# A nanobody against the curli assembly protein CsgC

The target is the curli assembly protein CsgC from Sphingomonadales, possibly a single domain of it.

Target sequence: MILPSCLAALLLPFASSTVPAMSDLPDALTLEVRQQGDTLEIQLIGDSPRTQQVSYLLEVTGQSSSRHRGKTTLAAHARTVLSTVRTTPGKSWCVRLLAEEEGREPYEILEGSCDAEG

Starting nanobody, numbered sequentially along the chain: QVQLVESGGGLVQAGGSLRLSCAASGRTDGIVRSGWFRQAPGKERDIVAAISASGRYTYYADSVKGRFTISRDNAKNTVYLQMNSLKPEDTAVYYCNALIFTGKTGSFRISWGQGTQVTVSS

Folding the sequences together gives this model.
Amino acid sequence: MILPSCLAALLLPFASSTVPAMSDLPDALTLEVRQQGDTLEIQLIGDSPRTQQVSYLLEVTGQSSSRHRGKTTLAAHARTVLSTVRTTPGKSWCVRLLAEEEGREPYEILEGSCDAEG
Amino acid sequence: QVQLVESGGGLVQAGGSLRLSCAASGRTDGIVRSGWFRQAPGKERDIVAAISASGRYTYYADSVKGRFTISRDNAKNTVYLQMNSLKPEDTAVYYCNALIFTGKTGSFRISWGQGTQVTVSS
């Protein structure tokens, strides 16, 4: 059986850091994080039901740290990979997305071990 | 600018409870995360708990898990720290902070409150 382009449906990720009960609208910016061996791959995904500008700051911390910022227009109904980051995770890693969409309050998405950051 | 004001600190005996409040005012629409930190005399400021503006993510330091609960009331722009089963080692000045994201510049700022004293006697 061939699934969509990722394993998200198989993984039931709704255990599920993005529980919809806290928001009336799904986030137009989301993260897909995959670890294979010593490589951590982070994809920032834009997927919006409407054409809109979005702004973001993606911070990836692992064996080294990087920040990736952008401001771009998402086309309606067109899933877009906005950024791909590959790094070495080290002993622990954290991915933080700070995001703003038109007409919504900004939001934060965390993946990994972000528990000690203030 | 965002201003944060803590309240609810005081003197309490070991085993007791306190609830701290952090009221935010000003330009609060950019807050994406709030946290509680504490600093005992001669020690560094340490994180206690944090909560995202959506309520989706929470964090607790190991020393307070099961005893402290962070929560928020978005209508009041207020973040709470419920502290139960208090111990003398919880004695510290408690500070709240807020992380504010500005999408126009893709940058963030951290704003801090002035702190509230919590003293737990044995």
């Amino acid at each position: 059986m061939i699934l969509p382009s990722c394993l998200a449906a198989l993984l039931l990720p709704f255990a599920s850091s993005t529980v919809p009960a806290m928001s009336d609208l799904p986030d137009a910016l989301t993260l897909e994080v995959r670890q294979q061996g010593d490589t951590l791959e982070i994809q920032l995904i834009g997927d919006s039901p409407r054409t809109q500008q979005v702004s973001y700051l993606l911070e990836v911390t692992g064996q080294s740290s990087s920040r990736h910022r952008g401001k771009t227009t998402l086309a309606a109904h067109a899933r877009t990979v906005l950024s791909t980051v590959r790094t070495t995770p080290g002993k622990s890693w954290c991915v933080r997305l700070l995001a703003e969409e038109e007409g919504r309050e900004p939001y934060e998405i965390l993946e990994g071990s972000c528990d000690a950051e203030g | 600018q965002v201003q944060l004001v803590e309240s609810g600190g005081g003197l309490v005996q070991a085993g007791g409870s306190l609830r701290l409040s952090c009221a935010a005012s000003g330009r609060t629409d950019g807050i994406v995360r709030s946290g509680w930190f504490r600093q005992a005399p001669g020690k560094e400021r340490d994180i206690v708990a944090a909560i995202s503006a959506s309520g989706r993510y929470t964090y607790y330091a190991d020393s307070v898990k099961g005893r402290f609960t962070i929560s928020r009331d978005n209508a009041k722009n207020t973040v709470y720290l419920q502290m139960n089963s208090l111990k003398p080692e919880d004695t510290a000045v408690y500070y709240c902070n807020a992380l504010i994201f500005t999408g126009k510049t893709g940058s963030f700022r951290i704003s801090w409150g002035q702190g509230t004293q919590v003293t737990v006697s044995s």

All structures and binding effects described here were computed, and none was observed in an experiment.

## Early contacts of the three loops

The first candidate changed the nanobody's Val32 to Leu in CDR1 and Ser107 to Thr in CDR3, and it badly underperformed the starting design in silico. Val32 had rested against the target's Pro106 and Tyr107, while Ser107 had no lasting contact. The variant could not be placed reliably on the target, so the starting design remained the baseline.

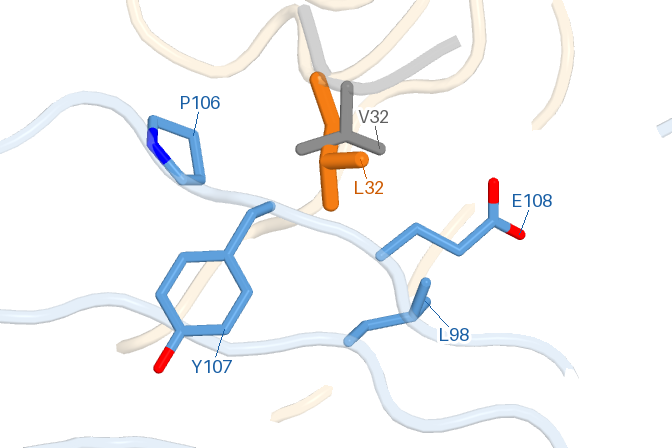
Val32 to Leu near the target's Pro106 and Tyr107, with the old side chain in gray, the new one in orange and target residues in blue. The close-ups each come from a single predicted structure, whose polar contacts are dashed; the description keeps to bonds found in a majority of the models.

Next came Tyr59 to Lys in CDR2 with Gly103 to His in CDR3, a pair computed to be very unfavorable. Tyr59 had only grazed the target's Asp115 and Ala116, whereas the backbone of Gly103 had hydrogen-bonded to the target's Ser55 and Glu100. No dependable complex emerged. A side chain at position 103 may have crowded that close approach, but either change could have been responsible.

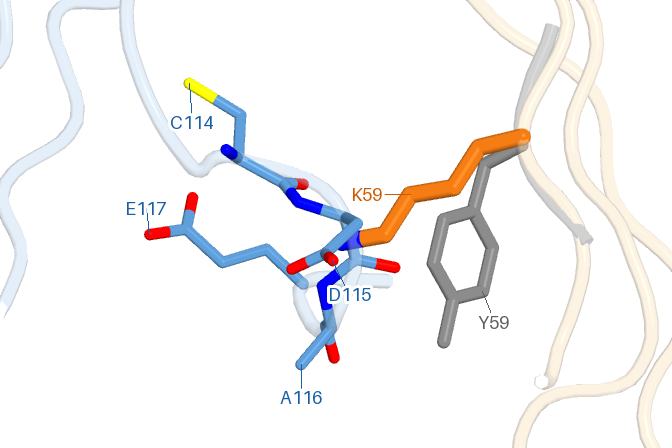
Tyr59 to Lys, overlaid on the earlier pose, near the target's Asp115 and Ala116.

Gly30 to Phe in CDR1, together with Tyr57 to Trp in CDR2, came out far behind in the prediction. Gly30 had brushed the target's Pro106, and Tyr57 had leaned on the target's Ile109. Both changes added bulk, but with the binding mode now uncertain, neither could be singled out.

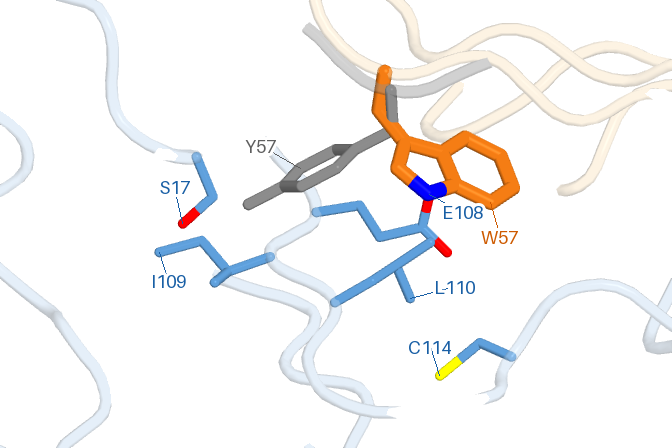
Tyr57 to Trp, overlaid on the earlier pose, beside the target's Glu108, Ile109 and Leu110.

Val32 to Leu was then tried alone, and its predicted effect was strongly negative. Again the nanobody found no trustworthy position, so this change was enough to unsettle the starting design without the one at 107. Leucine reaches farther than valine, and this version of the interface may have been unable to absorb the difference at the target's Pro106 and Tyr107.

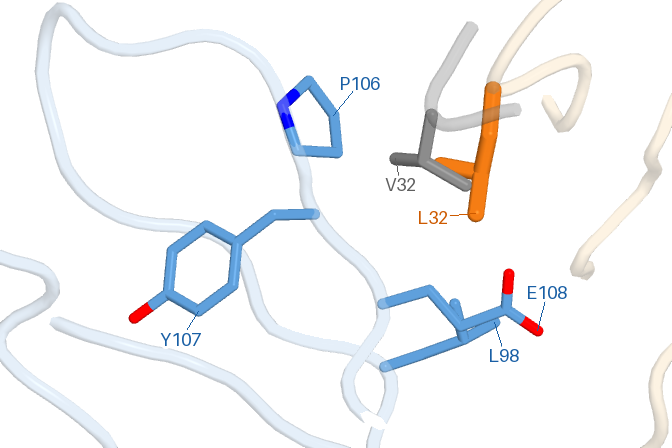
Val32 to Leu alongside the target's Leu98, Pro106 and Tyr107.

## CDR3 and the target's strands

A candidate with Gly106 to Phe in CDR3 outperformed the baseline in silico. The glycine had offered a backbone hydrogen bond to the target's Arg69. Phenylalanine lay across the target's Ser55, Tyr56, Leu57, Leu98 and Glu100, and its backbone bonded to Glu100 instead. Covering exposed leucines with a nonpolar ring was a plausible source of the gain.

The whole pose also moved. The nanobody's Tyr57 gained a hydrogen bond to the target's Asp27 and its Tyr59 reached the target's Leu110, while its Arg33, Leu99 and Phe101 each gave up some packing. Phe106 was carried forward.

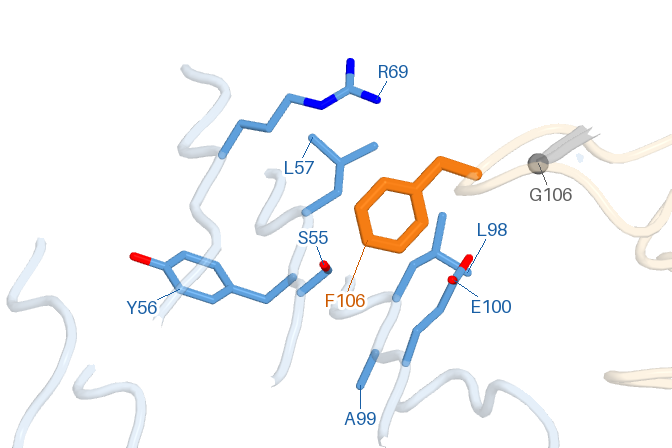
Gly106 to Phe, with the old binder overlaid on the new pose, among the target's Ser55, Tyr56, Leu57, Leu98 and Glu100.

On that baseline, Asp29 to Ser in CDR1 and Ser107 to Asp in CDR3 were together predicted to be helpful. Asp29 had been in faint contact with the target's Glu105, and neither new residue touched the target consistently. Elsewhere, the nanobody's Leu99 met the target's Gly118. Removing an acid near a glutamate may have eased repulsion, but the contacts explained little and neither change was tested alone. Both were kept.

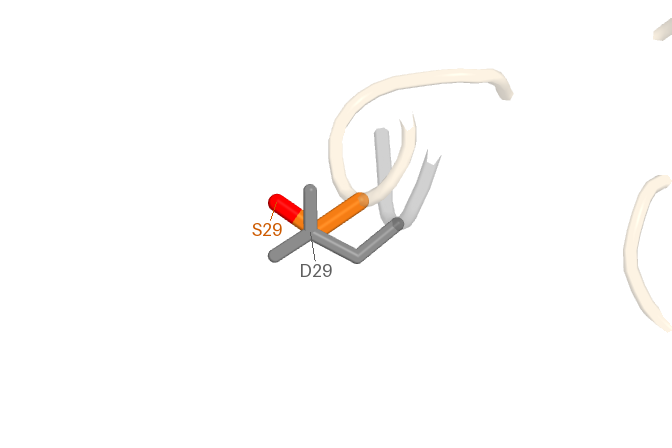
Asp29 to Ser, with no target residue near enough to be drawn.

Phe108 to Tyr, also in CDR3, came out ahead in the prediction. The phenylalanine had sat against the target's Leu98. Tyrosine preserved that contact, extended to the target's Pro106 and donated a hydrogen bond to its Glu100. A ring tipped with a hydroxyl seemed well suited to a nonpolar patch bordered by an acid, even though the nanobody's Thr105 and Phe106 lost some packing nearby. The baseline now included Tyr108.

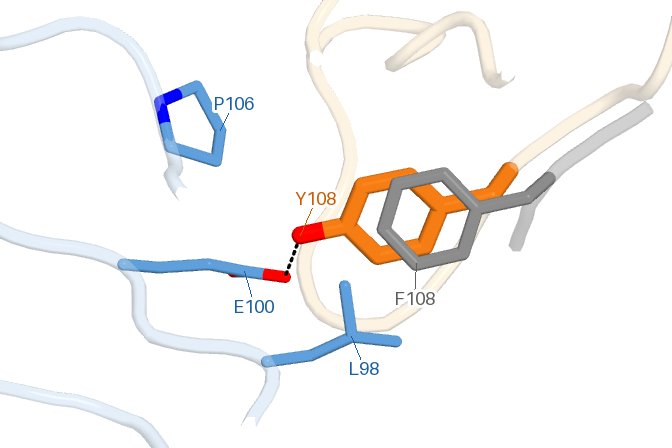
Phe108 to Tyr with the target's Leu98, Glu100 and Pro106.

Changing the nanobody's Phe106 to Glu was computed to be highly unfavorable. The ring had been covering the target's Ser55, Tyr56, Leu57 and Arg69, and without it the complex could not be modelled with confidence. Glutamate might have paired with Arg69, but it also removed a broad nonpolar surface and brought negative charge toward the target's Glu100, which probably mattered more.

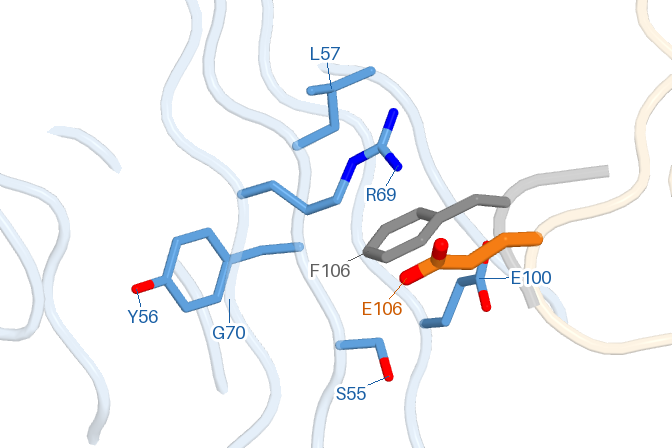
Phe106 to Glu, overlaid on the earlier pose, near the target's Leu57, Arg69 and Glu100.

## Around the target's Asp27 and Glu100

With Tyr57 to Val in CDR2, the candidate underperformed by a wide margin in silico. Tyrosine had hydrogen-bonded to the target's Asp27 and nestled against Asp27, Tyr107 and Ile109. Valine made only glancing contact with Asp27 and Glu108, apparently too short to span the site and lacking a hydroxyl for the acid. The nanobody's Phe37 and Tyr59 also lost contacts with the target's C-terminal tail, and small gains elsewhere did not compensate.

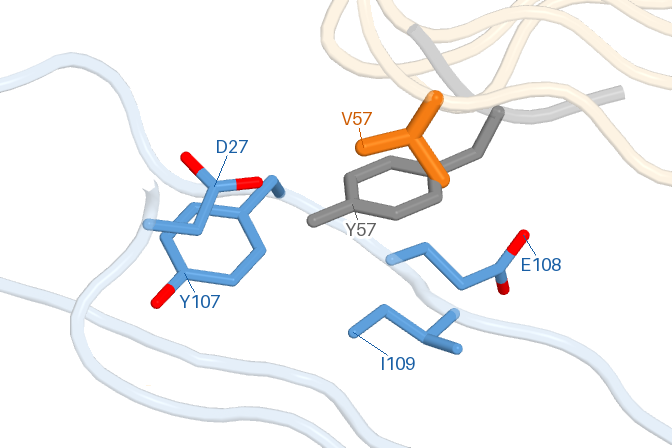
Tyr57 to Val facing the target's Asp27, Tyr107, Glu108 and Ile109.

Gly103 to Arg in CDR3 was predicted to be very harmful. In this baseline the glycine had no regular contact with the target, and arginine added a salt bridge to the target's Glu100. However, the pose shifted, and the nanobody's Arg33, Phe37 and Tyr57 lost packing against the target's Glu108, Glu117 and Tyr107, respectively. The loop may have needed glycine's small size or flexibility, and an attractive charge pair was not enough to offset the rearrangement.

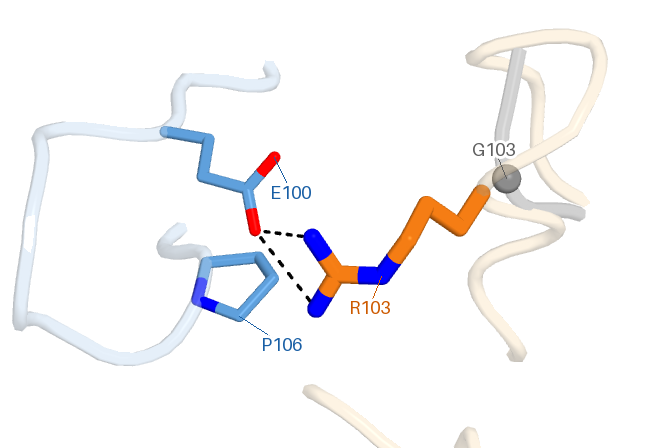
Gly103 to Arg, with the old binder overlaid on the new pose, near the target's Glu100 and Pro106.

## CDR1 beside the target's Pro106

Gly30 to Ile in CDR1 and Thr58 to Ile in CDR2 were jointly predicted to be harmless, though no better than the baseline. Neither original residue had engaged the target steadily. Ile30 now touched the target's Glu105, while Ile58 stayed out of contact. A nonpolar side chain probably had little to gain beside a charged loop residue, and the pair was not carried forward.

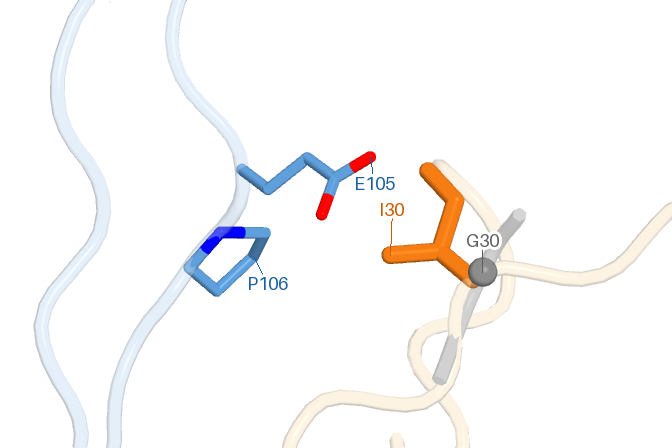
Gly30 to Ile next to the target's Glu105 and Pro106.

For Gly30 to Ile combined with Val32 to Leu, the predicted effect was sharply negative. Val32 had still been resting on the target's Pro106 and Tyr107, with Gly30 free of contacts, and the variant had no reliable docking position. Since Ile30 had just been tolerated with a different partner, suspicion fell on Leu32 or on the combination.

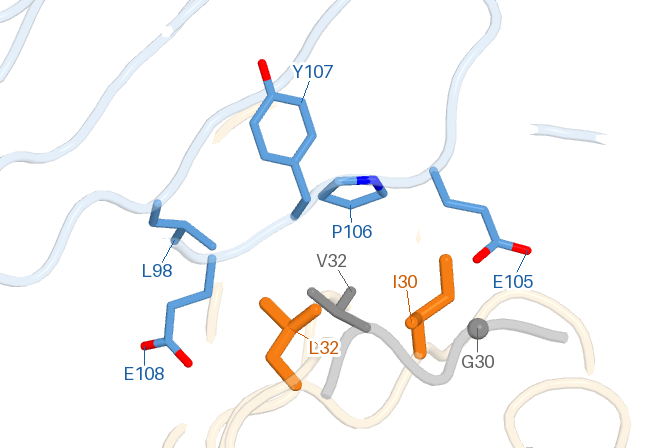
Val32 to Leu and Gly30 to Ile near the target's Glu105, Pro106 and Tyr107.

Val32 to Leu alone, on the same baseline, came out about level in the prediction. Leucine kept valine's contacts with the target's Pro106 and Tyr107. The nanobody's Arg33 gained a hydrogen bond to the backbone of the target's Ala116, while its Tyr108 lost touch with the target's Pro106.

The change that had upset the starting design was therefore tolerated here, perhaps because the revised CDR3 held the complex more steadily. That also suggested the preceding loss came from enlarging positions 30 and 32 together. Val32 stayed.

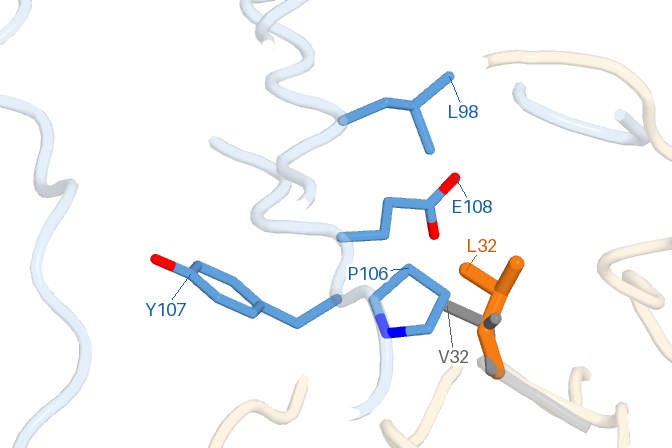
Val32 to Leu against the target's Pro106 and Tyr107.

## CDR3 and its partners in CDR2

A candidate carrying Phe106 to Met and Tyr108 to Glu, both in CDR3, came out behind in the prediction. Met106 left the patch around the target's Leu57 for Arg69 and Gly70. Glu108 formed salt bridges with the target's Arg67 and Arg96, but sat near the target's Glu59, and both positions lost their hydrogen bonds to the target's Glu100. As the pose moved, the nanobody's Tyr57 also let go of the target's Asp27. The new charge pairs seemed a poor trade for the aromatic contacts, although the cost could not be divided between the changes.

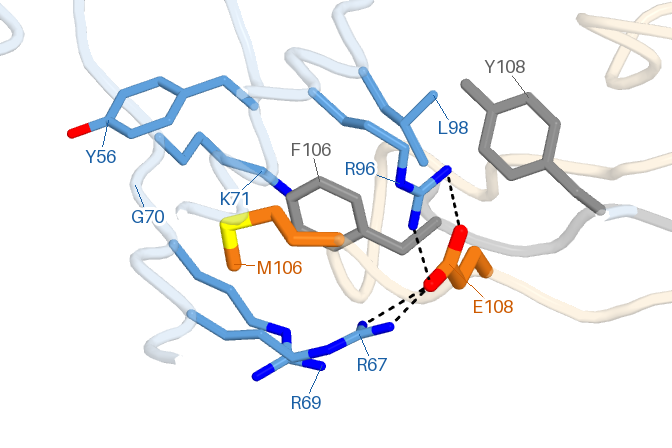
Phe106 to Met and Tyr108 to Glu among the target's Arg67, Arg69, Gly70, Arg96 and Leu98.

Asn97 to Tyr, at the base of CDR3, was computed to be severely unfavorable. The asparagine had made no sustained contact with the target, yet the variant yielded no credible complex. The contacts did not explain this, though a large ring there might have disturbed the support for the loop.

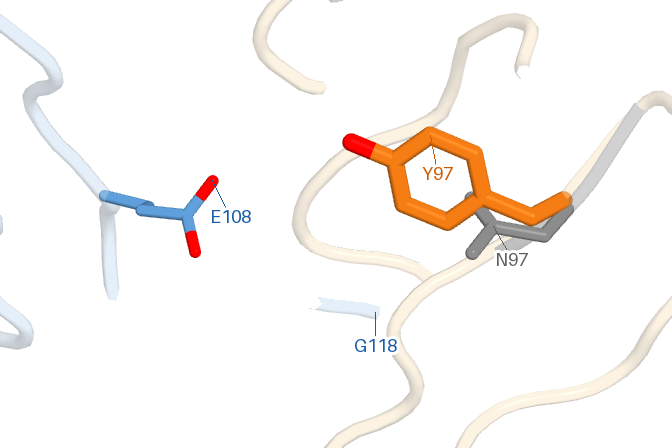
Asn97 to Tyr, overlaid on the earlier pose, near the target's Glu108 and Gly118.

Ala50 to Ile in CDR2, paired with Phe101 to Tyr in CDR3, underperformed in silico. Position 50 merely traded a light touch on the target's Leu110 for one on Glu108. Tyr101 kept the ring's contacts with the target's Glu100 and Pro106 and added a hydrogen bond to Glu100, while the nanobody's Phe37 lost the target's Glu117. A bond like the one that accompanied the gain at 108 did not carry this pair, and the bulkier Ile50 could equally have been the cause.

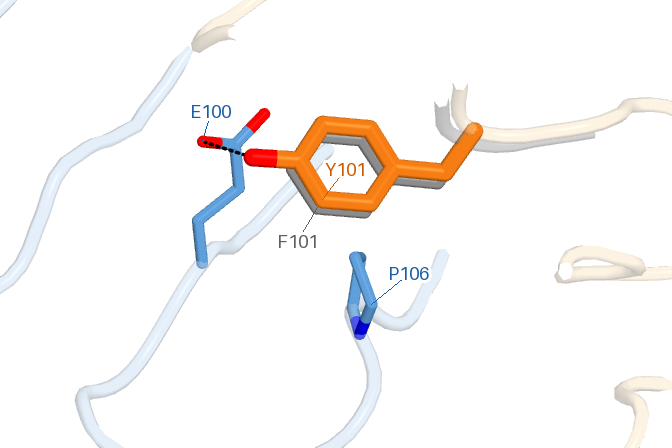
Phe101 to Tyr beside the target's Glu100 and Pro106.

The predicted effect of Arg56 to Lys in CDR2 with Tyr108 to Trp in CDR3 was negative. Lysine retained the salt bridge to the target's Asp27 and remained close to the like-charged Arg104. Tryptophan still contacted the target's Leu98 and Pro106 and hydrogen-bonded to its Glu100, but the nanobody's Phe106 came away from the target's Leu57. The larger ring may have nudged its neighbour, though such similar contacts left the cause uncertain.

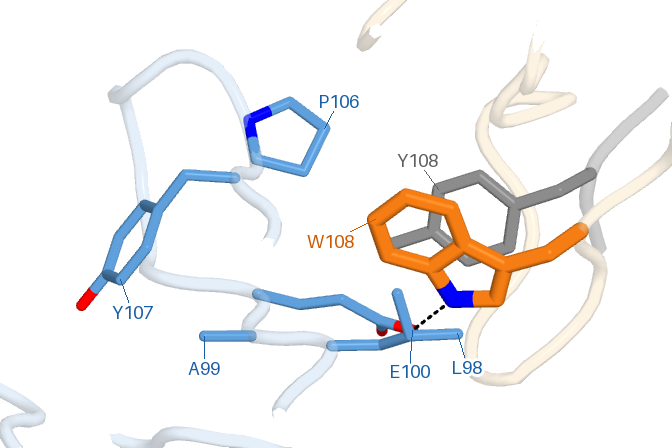
Tyr108 to Trp with the target's Leu98, Glu100 and Pro106.

Thr105 to Asn in CDR3 was predicted to be harmful. Threonine had only skimmed the target's Ser55 and Glu100, while asparagine made a backbone hydrogen bond to the target's Arg69. Next door, the nanobody's Phe106 gained contact with the target's Leu98 and Ala99 but lost Arg69 and its backbone bond to Glu100. The nanobody's Phe101 lost Glu100 too, suggesting that threonine had helped position the loop.

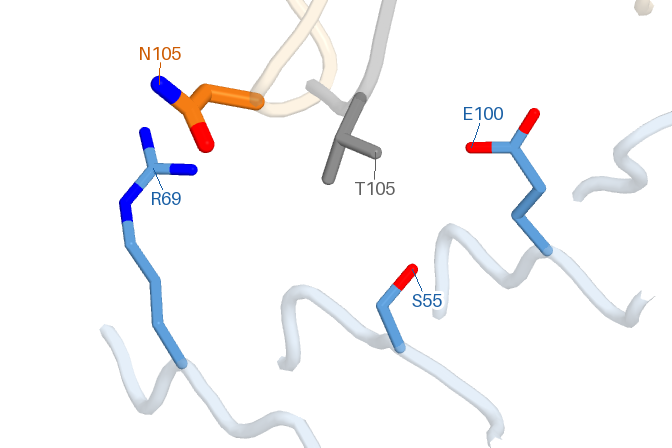
Thr105 to Asn near the target's Ser55, Arg69 and Glu100.

## The whole interface

The best design overall carried Asp29 to Ser, Gly106 to Phe, Ser107 to Asp and Phe108 to Tyr. It far outperformed the starting nanobody in silico, and its interface was predicted with confidence.

Final sequence: QVQLVESGGGLVQAGGSLRLSCAASGRTSGIVRSGWFRQAPGKERDIVAAISASGRYTYYADSVKGRFTISRDNAKNTVYLQMNSLKPEDTAVYYCNALIFTGKTFDYRISWGQGTQVTVSS

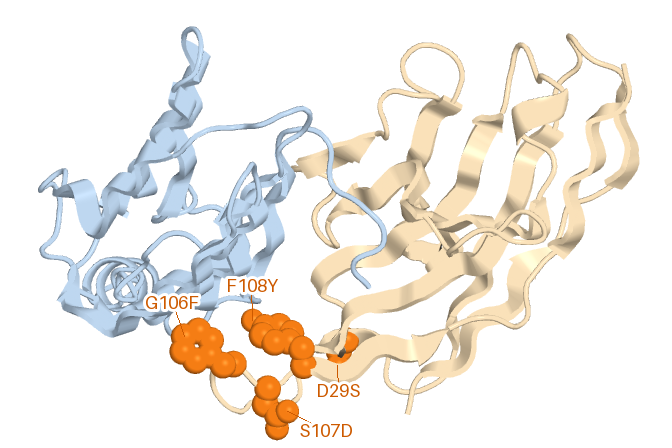
The final complex, with the target in pale blue, the nanobody in pale orange and side chains that differ from the start as orange spheres.

For this target, the predictions favored aromatic CDR3 side chains spread over its strands. The nanobody's Phe106 covered the target's Ser55 to Leu57 and Arg69, its Phe101 met Glu100 and Pro106, and its Tyr108 combined packing on Leu98 and Pro106 with a hydrogen bond to Glu100. In CDR2, they favored the reach and hydroxyl of Tyr57, which linked the target's Asp27, Tyr107 and Ile109.

Supporting contacts came from the nanobody's compact Val32 on the target's Pro106 and Tyr107, its positive Arg33 and Arg56 paired with Glu108 and Asp27, and its Tyr59 along Leu110 to Cys114.

The predictions argued against putting an acid at nanobody position 106, shortening Tyr57, or enlarging positions 30 and 32 together. They also favored keeping Asn97, Gly103 and Thr105, although these hardly touched the target. New salt bridges did not pay off when they came with a shifted pose and the loss of established aromatic contacts.